A proline set within a helix, just after a glycine, lies at the center of this site on a DUF1330 domain-containing protein from Alphaproteobacteria. Nonpolar side chains from the helix and a neighboring strand lie beside it, and glutamates flank it in both directions along the helix.

Target sequence: MAGYVLHHYNIIDRSRIEELGPRSLPIIEKYGGELIVASPMKTLAGSTSYTNMVMYRFESFEAAVTFYNSEEMIELRKFSSQVIEGFATVVPGHSETESVVKSGYFTR

The binder is a 90-residue minibinder that faces the site mainly with its second and fourth helices.

Starting design: SGFAEELIRKVRRALSEDNPHAIYDVMGVVKEVARSGELTYRQLRRRLRRIFRELLEETEDPDNRERLRRMKRWGIRYARFQYRLLGEED

The two are predicted to dock like this:
Amino acid sequence: MAGYVLHHYNIIDRSRIEELGPRSLPIIEKYGGELIVASPMKTLAGSTSYTNMVMYRFESFEAAVTFYNSEEMIELRKFSSQVIEGFATVVPGHSETESVVKSGYFTR
Amino acid sequence: SGFAEELIRKVRRALSEDNPHAIYDVMGVVKEVARSGELTYRQLRRRLRRIFRELLEETEDPDNRERLRRMKRWGIRYARFQYRLLGEED
Repeated sequence: MAGYVLHHYNIIDRSRIEELGPRSLPIIEKYGGELIVASPMKTLAGSTSYTNMVMYRFESFEAAVTFYNSEEMIELRKFSSQVIEGFATVVPGHSETESVVKSGYFTR
Repeated sequence: SGFAEELIRKVRRALSEDNPHAIYDVMGVVKEVARSGELTYRQLRRRLRRIFRELLEETEDPDNRERLRRMKRWGIRYARFQYRLLGEED
């Protein structure tokens, strides 16, 4: 079952934002992660002050947590905290087979 | 269309829009080409240098010129990273 890291943030230093991707993506990929989304957000309902998000997919919830708590990511966050401000979460994904069966989505 | 045309379109769009995430489009093209196996690191680096030289020749705005230089630098570094992951060297 995949694990997803979601990071919602505002950019507080636009002059350095384009440095963050090249520094983070190699670490993500070293831990088996894949960039799915890095985009501004449009709020459809509710309220949030954050205007941007990134999403990475990992092989498992545990792999995603291991990535986030890695020494490389701890060190990178010293830089990223000067460039973006927000929060990160990890969520478990559903296997397509397990999700379909347990949810009753297709009334199996 | 080839990867040069795709990369040029993505970079031009990035320069015309206020999109702070445009670097990921550049890195995405670089990764795709590196993993295709069609070019060595040196060949891809040479192609990237040529593409960005042409983009700089058509770009007069100082901020956009500096942004192009950053995109080139990070794209080439990312290319090297991708070939190292594949076990290949220059």

Binding has not been measured: all structures and outcomes here come from a model that predicts structure. Each candidate makes one or more mutations in the binder and is compared with the running best, which at first is the starting design.

## Candidate 1: position 24

Q: What happens when Y24Q puts a glutamine in place of a tyrosine on binder helix 2?

A: Predicted affinity is much lower. The tyrosine lies against target G21, L35 and A38, whereas glutamine touches G21 and L25 and no longer reaches the strand. Nearby, binder H21 trades its hydrogen bond with target N52 for one with Y9. A large ring probably spans this nonpolar patch better than a polar amide can.

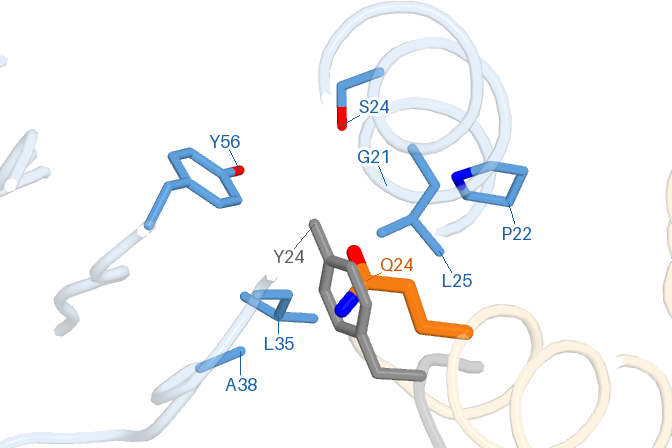
Y24Q, with the old side chain in gray, the new one in orange, and target residues including G21, L25, L35 and A38 in blue. Dashes in these pictures mark polar contacts in a single prediction; only those that persist from model to model count as bonds in the text.

## Candidate 2: position 67

Q: How does the design fare with R67A, on helix 4?

A: The calculation strongly disfavors it. The arginine rests against target E18 and forms a salt bridge with it, while alanine makes no lasting contact. Binder P20 gains a contact with target R14, but that evidently does not make up for removing a long, positive partner from the glutamate.

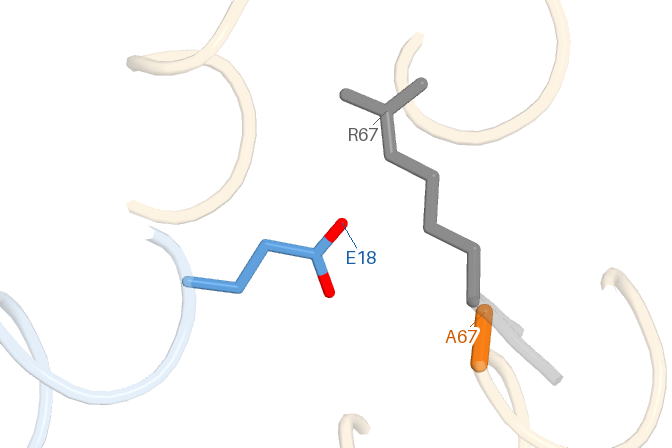
R67A beside target E18.

## Candidate 3: positions 27 and 74

Q: What is the effect of pairing M27Y on helix 2 with W74K on helix 4?

A: Predicted affinity falls sharply. In the running best, binder M27 covers target G21, P22 and L25, and binder W74 covers target E19, P22 and R23. The mutant cannot be placed reliably on the target, so its contacts are unknown. Both mutations alter the packing around the central proline, and neither can be blamed alone.

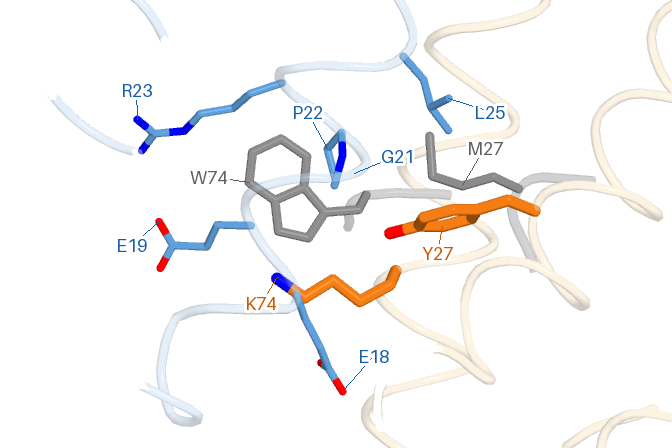
M27Y and W74K with target E19, G21, P22, R23 and L25.

## Candidate 4: positions 81 and 88

Q: What follows from F81S on helix 4 together with E88L in the closing loop?

A: Predicted affinity is higher, and both mutations pass into the running best. The phenylalanine touches target P26 and E29, and serine keeps only P26. Binder position 88 has no lasting contact before or after. Elsewhere, binder R70 gains a hydrogen bond to the backbone of target S15 and binder H21 reaches target P40, though some other packing is lost. The binder may settle a little differently, but the gain belongs to the pair.

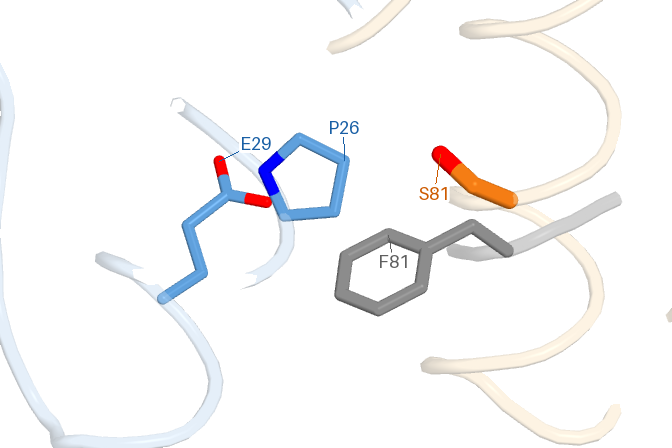
F81S near target P26 and E29.

## Candidate 5: position 74

Q: How does W74N, on helix 4, compare with the new running best?

A: It is disfavored by the calculation. Tryptophan spreads over target E18, E19, P22 and R23, while asparagine reaches only P22. Binder R77 also comes close to target R23, bringing like charges together. The loss of a broad aromatic cover for the target helix is a likely cause.

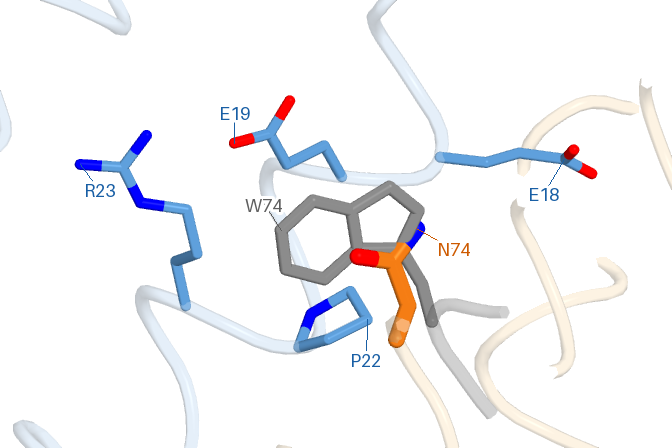
W74N facing target E18, E19, P22 and R23.

## Candidate 6: position 26

Q: What does V26I, which adds a carbon to a helix 2 side chain, do?

A: Predicted affinity is essentially unchanged, and the valine stays. Neither side chain is in steady contact with the target. Other contacts shift both ways: binder Y24 picks up target L25, for example, while binder R70 loses its salt bridge to target E18.

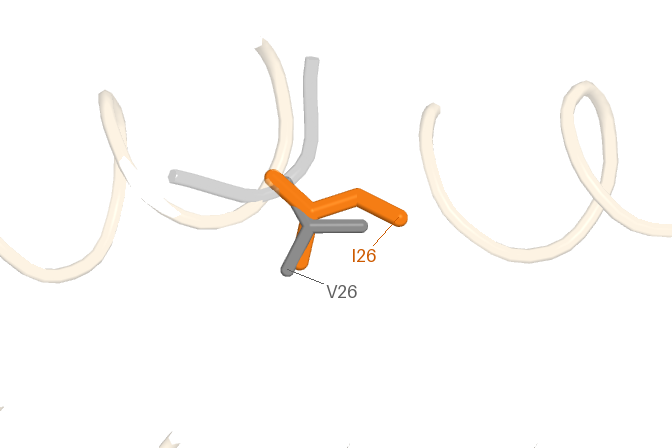
V26I, with no target residue near enough to be drawn.

## Candidate 7: position 71

Q: How does the calculation treat M71R, on helix 4?

A: It disfavors the mutation heavily. The methionine lies against target E18, so arginine might seem a natural partner, yet the model finds no dependable arrangement of the complex. The contacts therefore offer no explanation. One possibility is that this position is too enclosed to hold a charge.

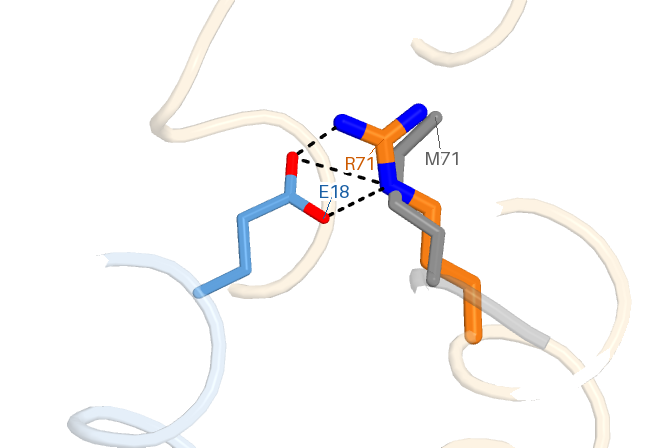
M71R next to target E18.

## Candidate 8: position 24

Q: What results from Y24L, a leucine on helix 2?

A: Predicted affinity is lower. Leucine keeps target G21 and L35 and adds L25, but gives up A38. Binder I23 also loses touch with target P22. The penalty is milder than with glutamine, which suggests that nonpolar character supplies part of what this patch needs and the ring's reach supplies more.

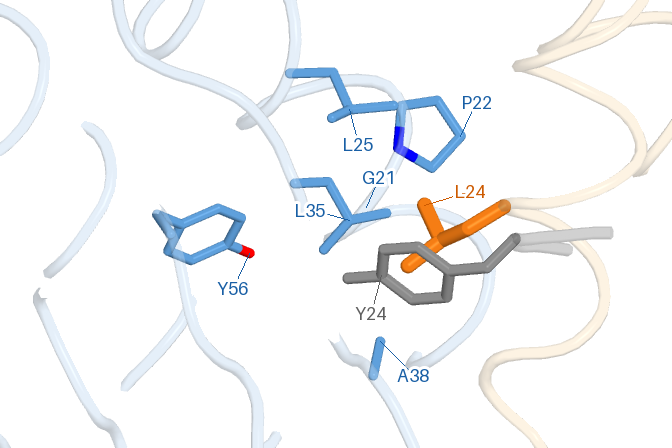
Y24L among target G21, L25, L35 and A38.

## Candidate 9: position 27

Q: M27K exchanges one long, flexible side chain for another on helix 2. What is the outcome?

A: Predicted affinity is far lower. Methionine sits on target G21, P22 and L25, and with lysine the binder has no trustworthy placement. Those target residues offer nothing to balance a positive charge, so burying lysine against them is probably costly.

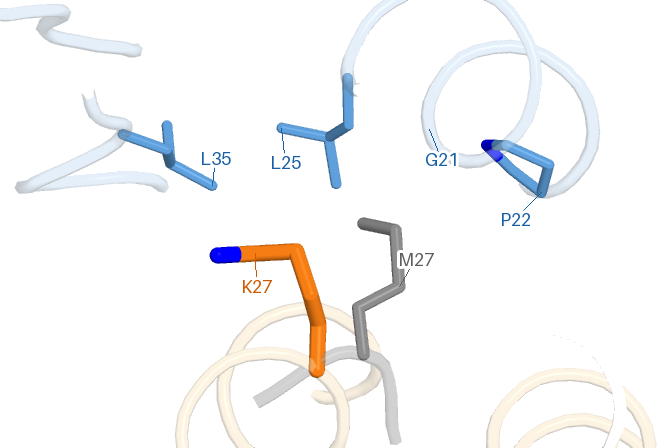
M27K opposite target G21, P22, L25 and L35.

## Candidate 10: position 24

Q: How does the design respond to Y24E, a glutamate on helix 2?

A: The mutation is strongly disfavored by the calculation. Glutamate still touches target G21 and L35 but misses A38, and binder H21 no longer rests against target N52. As with glutamine, a polar group probably sheds water here and gains little in return.

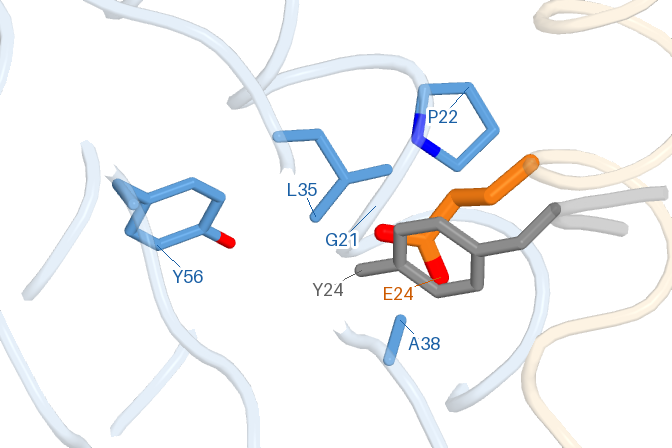
Y24E with target G21, L35, A38 and Y56.

## Candidate 11: positions 67 and 70

Q: What happens when R67S and R70H replace two arginines on helix 4?

A: Predicted affinity drops. Each arginine forms a salt bridge with target E18, and both bridges disappear. The serine only grazes E18, while the histidine keeps the packing against target S15 and E18 and the hydrogen bond to the S15 backbone. Lost charge pairing is a plausible cause, though this candidate alone cannot apportion it.

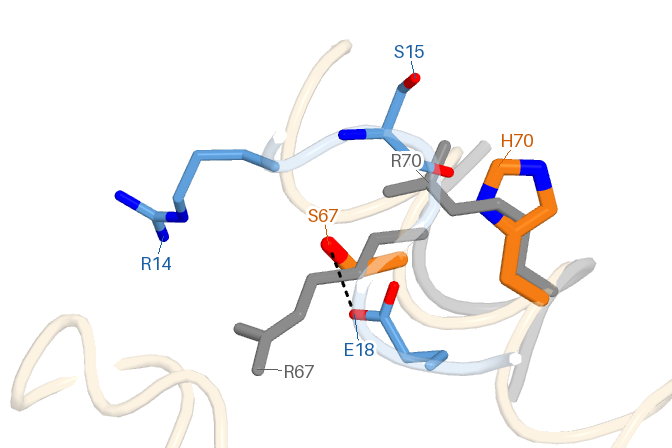
R67S and R70H near target R14, S15 and E18.

## Candidate 12: position 70

Q: What does R70H do on its own?

A: It leaves predicted affinity about level and is not carried forward. The arginine's salt bridge to target E18 and hydrogen bond to target S15 give way to a faint touch on S15. Binder R70 thus seems dispensable while R67 is present, which points to R67S as the source of the previous loss, at least alongside R70H.

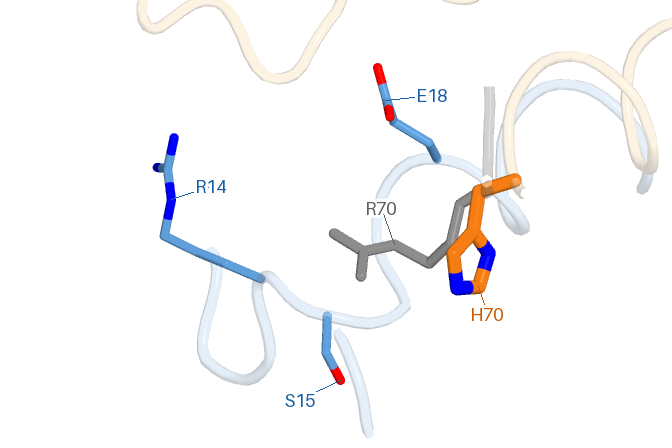
R70H alone, with target R14, S15 and E18.

## Candidate 13: positions 74 and 78

Q: W74L and Y78I turn two aromatic residues on helix 4 into aliphatic ones. How does the pair fare?

A: The calculation puts it far below the running best. Binder W74 covers target E18, E19, P22 and R23, while binder Y78 lies over target P22, L25 and P26 and hydrogen-bonds to E29. The mutant's position on the target is uncertain. Nonpolar character alone appears insufficient, although the two effects cannot be separated.

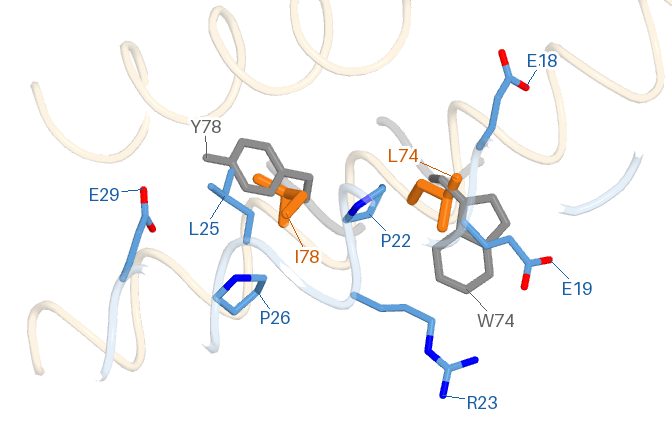
W74L and Y78I along target E19, P22, L25, P26 and E29.

## Candidate 14: position 22

Q: What comes of A22L, a larger side chain on helix 2?

A: The calculation favors it, and it joins F81S and E88L in the running best. Neither alanine nor leucine makes a steady target contact, so the effect is presumably indirect, perhaps through the binder's own packing. Binder P20, Y24 and Y78 gain contacts with target I17, L25 and E29, respectively. The same shifts accompany the neutral V26I, however, so they do not explain the gain.

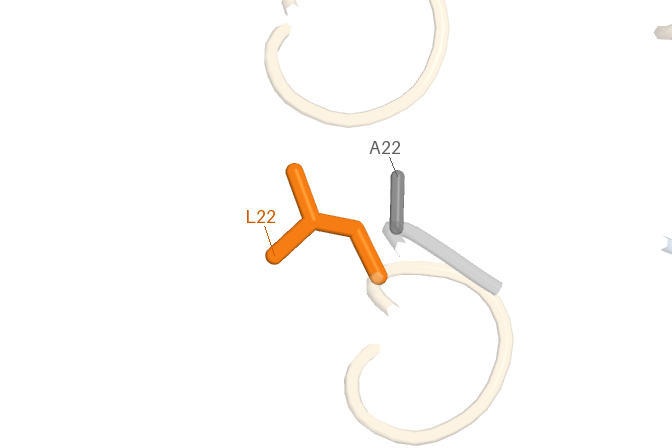
A22L, which has no target residue close enough to show.

## Candidate 15: position 23

Q: How does I23T, at the next position on helix 2, affect the design?

A: It lowers predicted affinity. Isoleucine touches target E18 and P22, whereas threonine keeps only E18. Both side chains branch close to the backbone, but threonine is shorter and polar, so it probably leaves the proline ring less well covered.

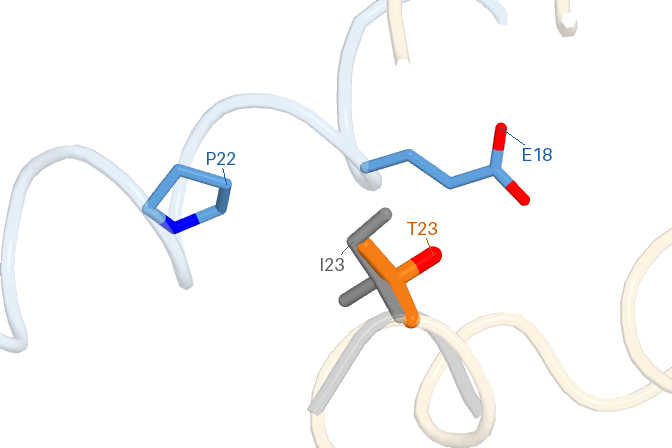
I23T beside target E18 and P22.

## Candidate 16: positions 67 and 78

Q: What is the result of placing two isoleucines on helix 4, with R67I and Y78I?

A: Predicted affinity is much lower. Isoleucine can reproduce neither the salt bridge from binder R67 to target E18 nor the hydrogen bond from binder Y78 to target E29. The tyrosine ring that lies over target L25 and P26 is gone too. No reliable complex emerges, and either mutation or both could be responsible.

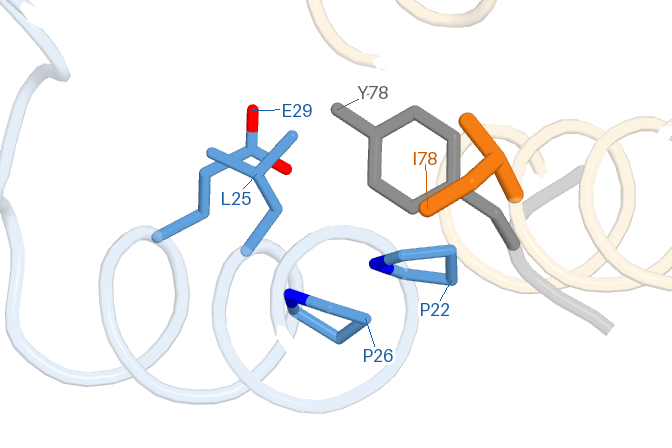
Y78I with target P22, L25, P26 and E29.

## Candidate 17: positions 18 and 81

Q: How do D18L, in the loop before helix 2, and S81T, on helix 4, fare together?

A: They are strongly disfavored by the calculation. Binder D18 forms a salt bridge with target R14, while leucine finds no steady partner. Threonine touches target P26 just as serine does. The bridge between binder R67 and target E18 also disappears. Lost charge pairing is a likely explanation, but neither mutation is tested alone.

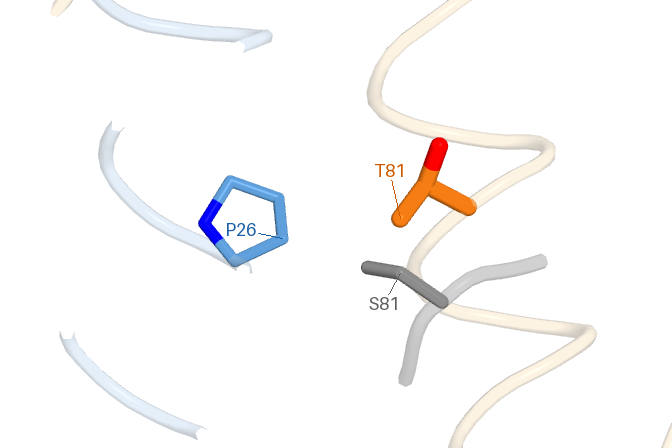
S81T next to target P26.

## Candidate 18: position 71

Q: What does a tyrosine do on helix 4, in M71Y?

A: Predicted affinity rises, and this candidate becomes the running best. Methionine by now only brushes target E18, whereas tyrosine lies against it and makes a hydrogen bond. Binder L85 also gains a contact with target E29, while binder I23 loses target E18. Unlike arginine at this position, tyrosine offers a donor without a charge, which may be why it suits the spot.

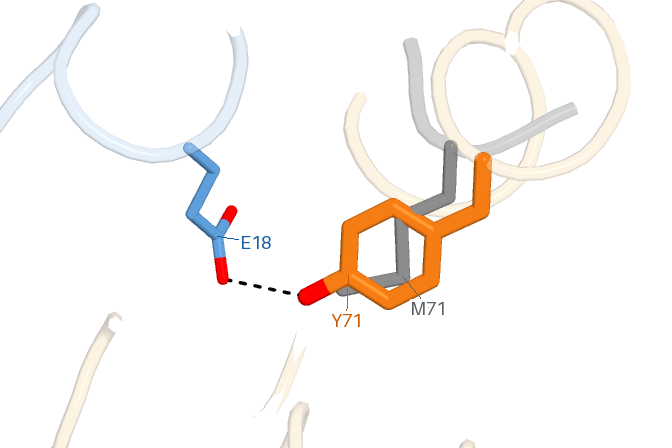
M71Y facing target E18.

## Candidate 19: position 74

Q: How does W74K, on helix 4, fare as a single mutation?

A: Predicted affinity is far lower. Tryptophan covers target E18, E19 and P22. Lysine keeps E19 and P22 and even forms a salt bridge with E19, while binder R70 regains its bridge to target E18. Taken with W74N, this suggests that the broad ring matters more here than polar or charged interactions do.

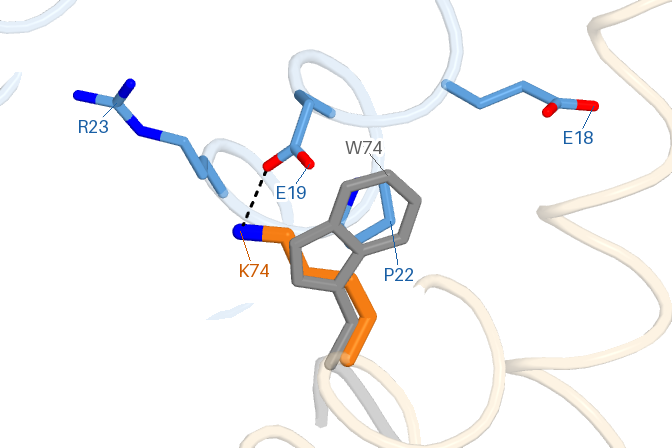
W74K against target E18, E19, P22 and R23.

## What this target wants from a binder

The best design in this ranked series is candidate 18, which carries A22L, M71Y, F81S and E88L. Its predicted affinity is much higher than that of the starting design, and its interface is modelled with confidence.

Final sequence: SGFAEELIRKVRRALSEDNPHLIYDVMGVVKEVARSGELTYRQLRRRLRRIFRELLEETEDPDNRERLRRYKRWGIRYARSQYRLLGLED

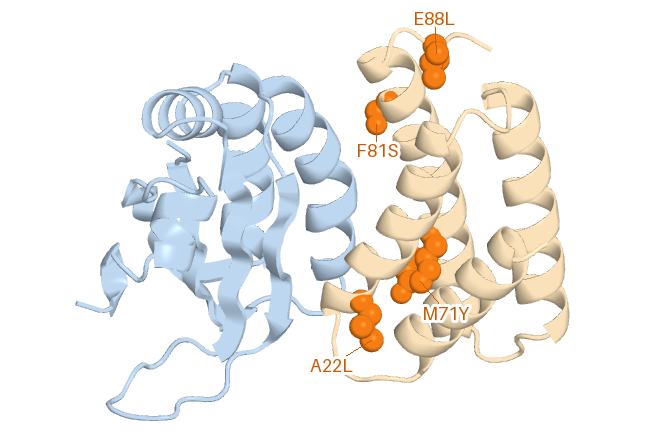
The whole final complex, with the target in pale blue, the binder in pale orange and the side chains that differ from the start as orange spheres.

The predictions favor a nonpolar, largely aromatic cover for target G21, P22, L25 and P26. On binder helix 2, that means isoleucine at 23, methionine at 27 and a tyrosine at 24 that reaches across to target L35 and A38. On helix 4, it means tryptophan at 74 and probably tyrosine at 78, though the latter is only ever changed alongside another residue.

Around this core, the calculation favors partners for the target's charges. Target E18 is best served by arginine at binder position 67 and tyrosine at 71, while position 70 tolerates histidine. The salt bridge from binder D18 to target R14 also looks worth keeping, on the evidence of a paired mutation. Leucine at binder position 22 is favored without steadily touching the target, and serine at 81 and leucine at 88 are favored as a pair.

The predictions argue against smaller or polar replacements at binder positions 23, 24 and 74, against lysine at 27 or arginine at 71, and against removing the arginine at 67. As W74K suggests, a new salt bridge is not expected to repay the loss of a well-placed aromatic ring.